# Substitutions in a minibinder against a bacterial carbonic anhydrase

Target, a bacterial carbonic anhydrase: MDRLYKGIRKFQETRYKQEEAFFKELGKNQSPDVLFFTCSDSRVDPNLITQSKPGELFIVKNVGNIVPPNEPMRKKTCTAAAIEFAVIKLKVTDIVVCGHSDCGALKALWSDEKELSEMPNLKDWVSTASEVKEAVLQHNHDPSYKARIEMTEKKYIVQQLDNLKTYPLIAEAVEEEKLRLHGWYYDISTGMVYAYNPKTNYFEKIECSDRDYHGLCDDPEECEDLT

Starting binder: GDEDEEELEREKRWLRSLSEADKRMYAYSYLQQELDRLELDDDDDDEEYEERIEDLRRVLKRGEDDFDGFFEDFLDFIAR

All structures and outcomes here were computed by a prediction model, and real binding may differ.

## Aromatic and polar contacts of helices 1 and 2

In the first trial, Y26Q was predicted to be highly detrimental to binding relative to the starting design, which remained the reference. The binder's Tyr26, in helix 2, had rested against the target's Ala147 and Met151. With glutamine, the model could not place the binder reliably, suggesting that a flexible amide was a poor replacement for a ring on this nonpolar patch.

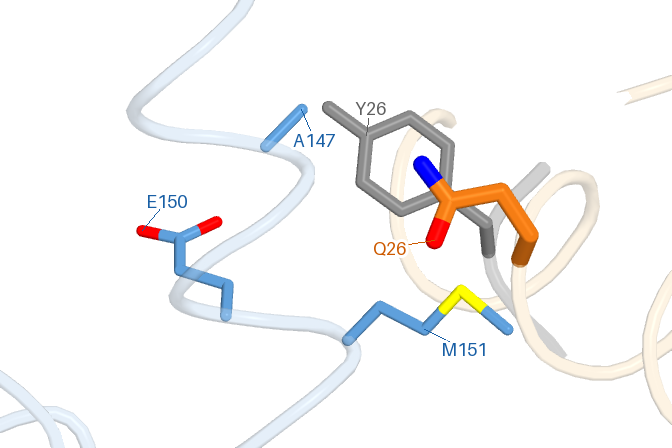
Y26Q beside the target's Ala147, Glu150 and Met151, with the old side chain gray, the new one orange and target residues blue. In every panel, a dashed line is a polar contact in that particular model; the text counts only contacts that most of the models share.

Predicted affinity fell sharply with E11P. Glu11, in binder helix 1, had hydrogen-bonded to the target's Ser144, and the variant had no dependable bound structure. Proline cannot form that side-chain bond and may also have distorted the helix.

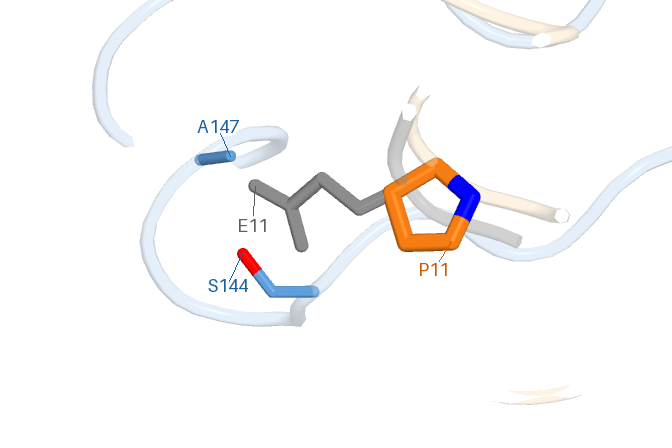
E11P near the target's Ser144 and Ala147.

The substitution Y28K weakened predicted binding. In helix 2, lysine still touched the target's Tyr202, as Tyr28 had, and the binder's Met25 gained contact with the target's Asn201. A flat ring probably suited the aromatic neighbor better than a flexible, charged chain.

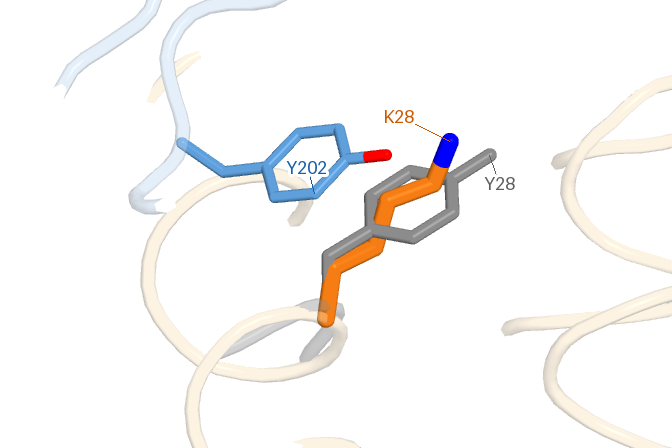
Y28K beside the target's Tyr202.

The W14A form was predicted to perform worse than the reference. Trp14, in helix 1, had hydrogen-bonded to the backbone of the target's Val136 and covered Pro143, Ala147 and Met151. Alanine made no lasting contact, and the binder shifted: its Glu11 formed a salt bridge with the target's Arg148, but several helix 2 contacts disappeared. The large indole apparently helped set the binder's position.

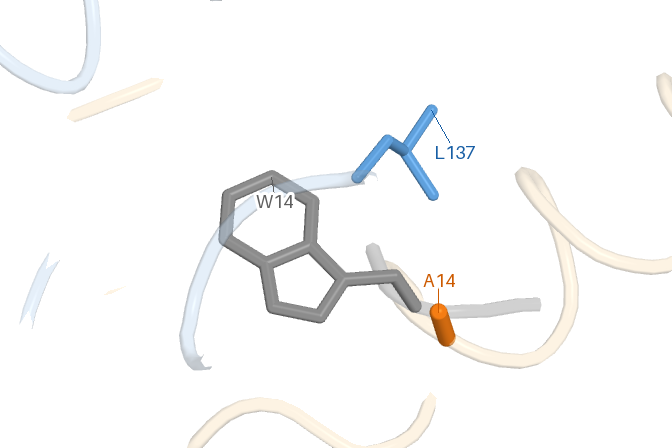
W14A near the target's Leu137, with the old binder superimposed on the new pose.

## The center and margins of the interface

For modelled binding, R24L was detrimental. Arg24, in helix 2, had only grazed the target's Thr200, Asn201 and Tyr202, and leucine made no stable contact. The binder moved, separating its Glu11 from the target's Ser144 and its Trp14 from Pro143 and Met151. Arginine's faint contacts did not explain that movement.

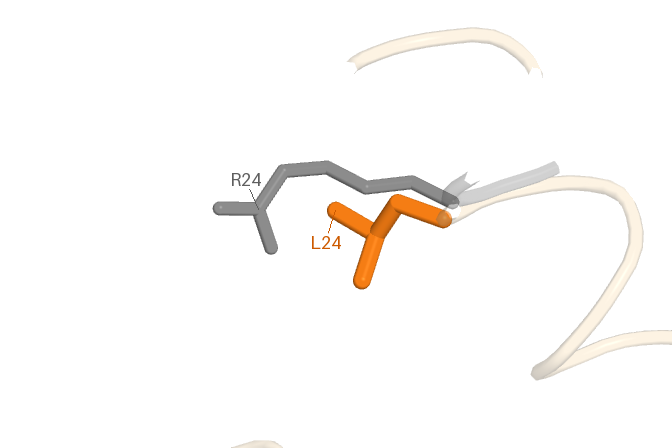
R24L, with the old binder superimposed on the new pose and no target residue close enough to draw.

With R24F and Q33V together, computed affinity dropped steeply, and no reliable complex emerged. Besides altering the peripheral Arg24, the pair removed helix 2's Gln33, which had hydrogen-bonded to the target's Lys154 and lain against Tyr194. Valine lacks that bonding ability and favors helices less, but its share of the loss could not be isolated.

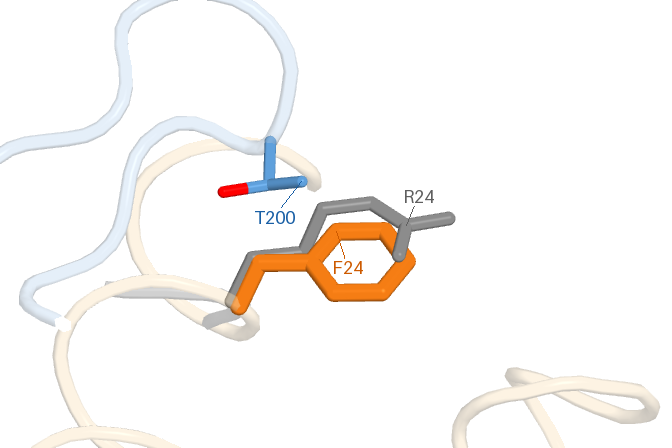
R24F near the target's Thr200, with the variant overlaid on the earlier design's pose.

Y26F weakened predicted binding, though less than Y26Q had. Phenylalanine kept the packing against the target's Ala147 and Met151. Elsewhere, the binder's Met25 reached the target's Phe203, while its Glu11 lost the bond to Ser144. The two variants suggested that both ring and hydroxyl mattered, although Tyr26 showed no hydrogen bond to the target in the reference.

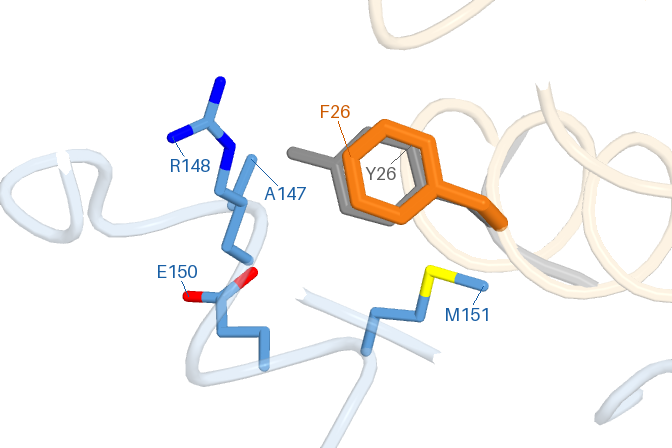
Y26F among the target's Ala147, Arg148, Glu150 and Met151.

The form carrying W14L and S29E was expected to bind far worse than the reference, and its placement was uncertain. Leucine offered neither the breadth of Trp14 nor its hydrogen-bond donor. Ser29, in helix 2, had touched the target's Lys154 and bonded to the Phe203 backbone, where the longer glutamate may have fitted poorly. Either substitution could have been responsible.

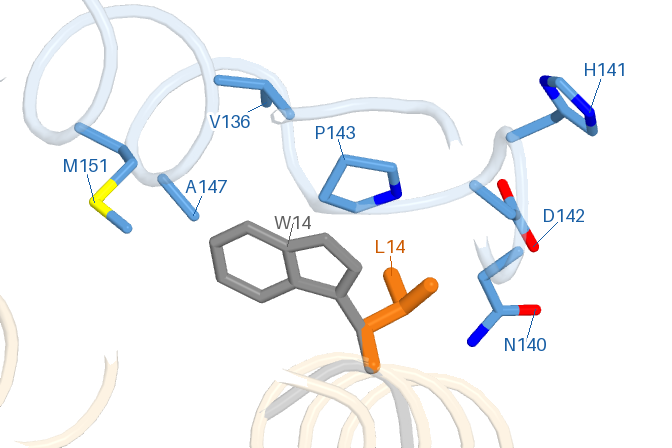
W14L near the target's Val136, Pro143, Ala147 and Met151, with the variant overlaid on the earlier design's pose.

Together, L18K and Y28E were predicted to be strongly detrimental, leaving no trustworthy pose. Leu18, in the loop after helix 1, had made no persistent target contact, whereas Tyr28 had lain against the target's Tyr202. Losing that ring again was a plausible cause, although the new charge in the loop may have contributed.

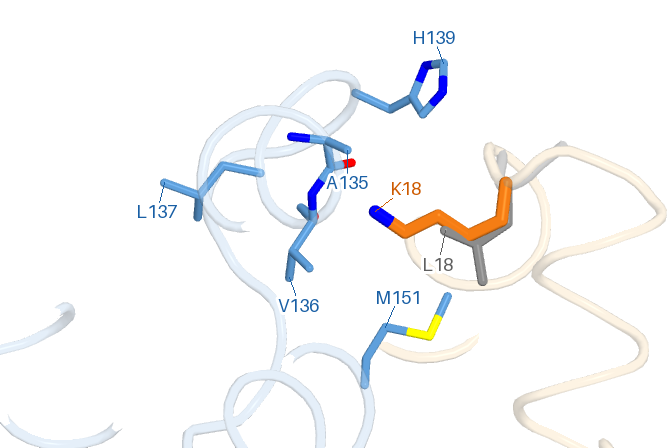
L18K near the target's Val136, Leu137 and Met151, with the variant overlaid on the earlier design's pose.

Predicted affinity went down with E11S and A21V. The short Ser11 scarcely reached the target's Ser144. In helix 2, Val21 leaned against the target's Asn201, replacing the backbone hydrogen bond from Ala21. A new bond between the binder's Tyr26 and the target's Glu150 evidently did not compensate, and the two substitutions' effects remained unseparated.

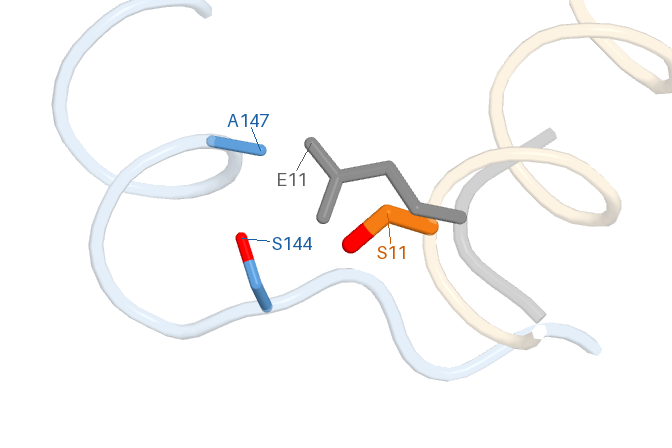
E11S near the target's Ser144 and Ala147.

## Helix 1 and its partners in helix 2

R13A improved predicted binding and became the reference. Arg13, in helix 1, had brushed the target's Asn140, and alanine only brushed His141. The binder's Met25 gained packing against the target's Phe203, while its Ser29 lost the bond to that residue's backbone. These changes offered no clear explanation, though alanine may have steadied the helix.

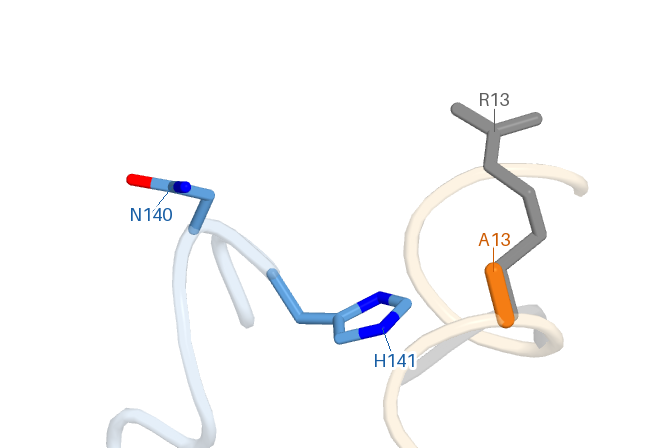
R13A near the target's Asn140 and His141.

The form adding E11D and D36E was predicted to outperform this reference, and replaced it. Asp11 kept the bonds that Glu11 now made to the side chain and backbone of the target's Ser144, and also packed against it. In helix 2, Glu36 retained Asp36's contact with the target's Met192 and salt bridge with Lys205, trading Tyr194 for Thr190.

Nearby, the binder's Glu7 met the target's Ser144 and its Arg10 paired with Asp142, although its Met25 and Gln32 lost packing against Phe203 and Tyr194, respectively. Both substitutions preserved charge while changing reach, which may have refined the fit, but neither was tried alone.

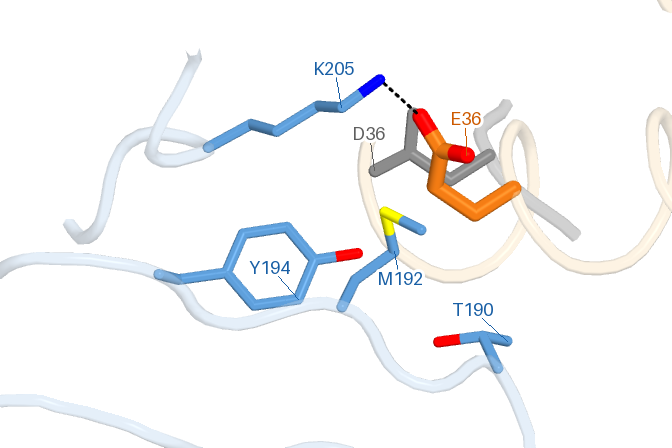
D36E among the target's Thr190, Met192, Tyr194 and Lys205.

Repeated on the new reference, W14A was highly detrimental to modelled binding and gave no reliable complex. Trp14 had by then extended its packing to the target's Gln138 and His141, so alanine presumably left even more surface uncovered.

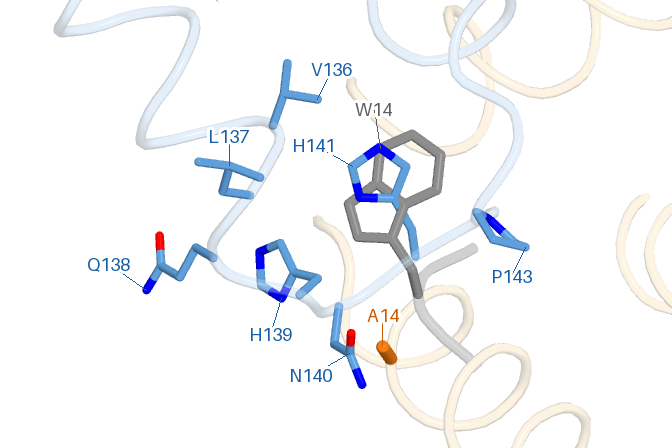
W14A near the target's Val136, Gln138, His141 and Pro143.

Computed affinity was far lower with D11L and M25Q, and the binding position was unresolved. Leucine could not reproduce Asp11's hydrogen bonds to the target's Ser144. Glutamine made helix 2 more polar where Met25 had nestled among the target's Met151, Lys154, Lys155 and Asn201. Either change, or both, could account for the result.

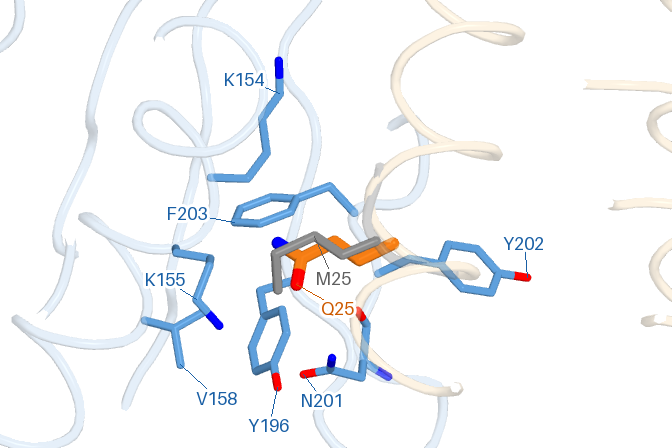
M25Q near the target's Lys154, Lys155, Val158 and Asn201, with the variant overlaid on the earlier design's pose.

## Helix 2 against the target's strands

R37K had little effect on predicted binding and was not retained. Arg37 had formed a salt bridge with the target's Asp187, whereas lysine only skimmed Asp187, Ser189 and Thr190. That bridge seemed dispensable, at least while the positive charge remained.

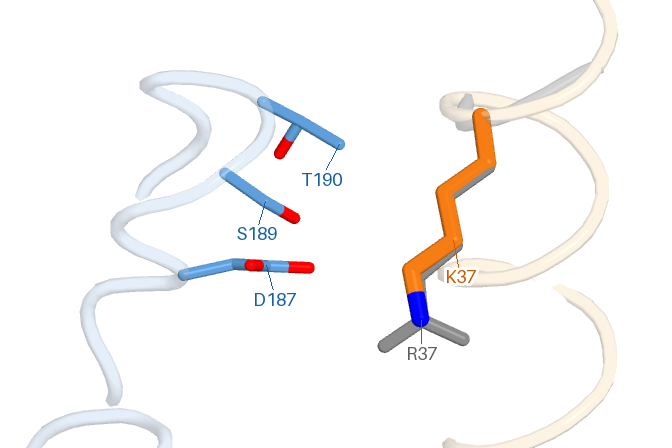
R37K near the target's Asp187, Ser189 and Thr190.

The Q32M form was predicted to perform about on a par with the reference, which was kept. Gln32 had bonded to the backbone of the target's Phe203 and Lys205; methionine instead lay against Tyr202 and Glu204. The binder's Ser29 recovered its bond to Phe203, while its Ala21, Gln33 and Glu36 each gave up an interaction. Gains and losses apparently balanced.

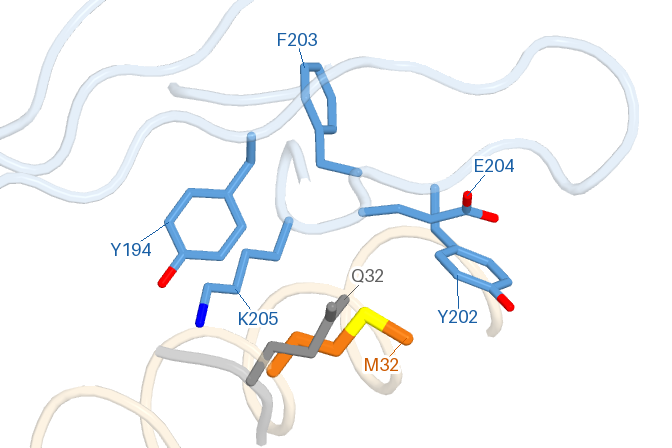
Q32M beside the target's Tyr202, Phe203, Glu204 and Lys205.

## What the target favors

The best design carried E11D, R13A and D36E. It had a confidently modelled interface and was predicted to bind far better than the starting binder.

Final binder: GDEDEEELERDKAWLRSLSEADKRMYAYSYLQQELERLELDDDDDDEEYEERIEDLRRVLKRGEDDFDGFFEDFLDFIAR

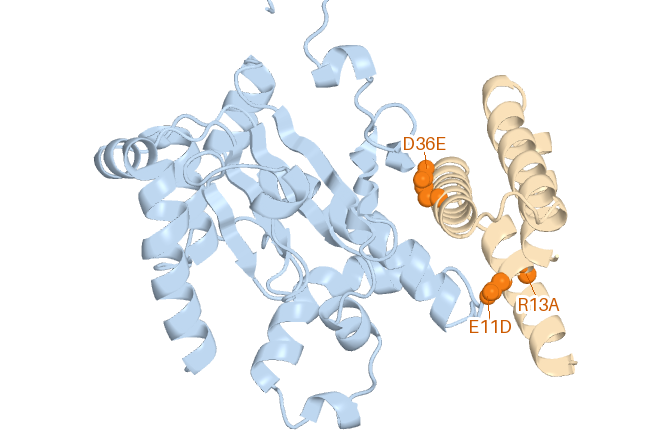
The final complex, with the target pale blue, the binder pale orange and side chains that differ from the start as orange spheres.

The predictions favored an aromatic core on the binder: Trp14 over the target's Pro143, Ala147 and Met151, Tyr28 against Tyr202, and Tyr26 on Ala147 and Met151. In the final model, Tyr26 also hydrogen-bonded to the target's Glu150, a possible reason for preferring it to phenylalanine.

Around this core, they favored acidic binder residues facing the target's Ser144 and Lys205, with Asp11 and Glu36 the best pair tried, and alanine over arginine at position 13. Met25 and Gln33 appeared worth keeping, on the weaker evidence of paired substitutions. Position 32 tolerated methionine, and position 37 lysine.

The predictions argued against shrinking Trp14, placing glutamine at position 26 or a charge at 28, putting proline at 11, and making Arg24 hydrophobic, however little it touched the target.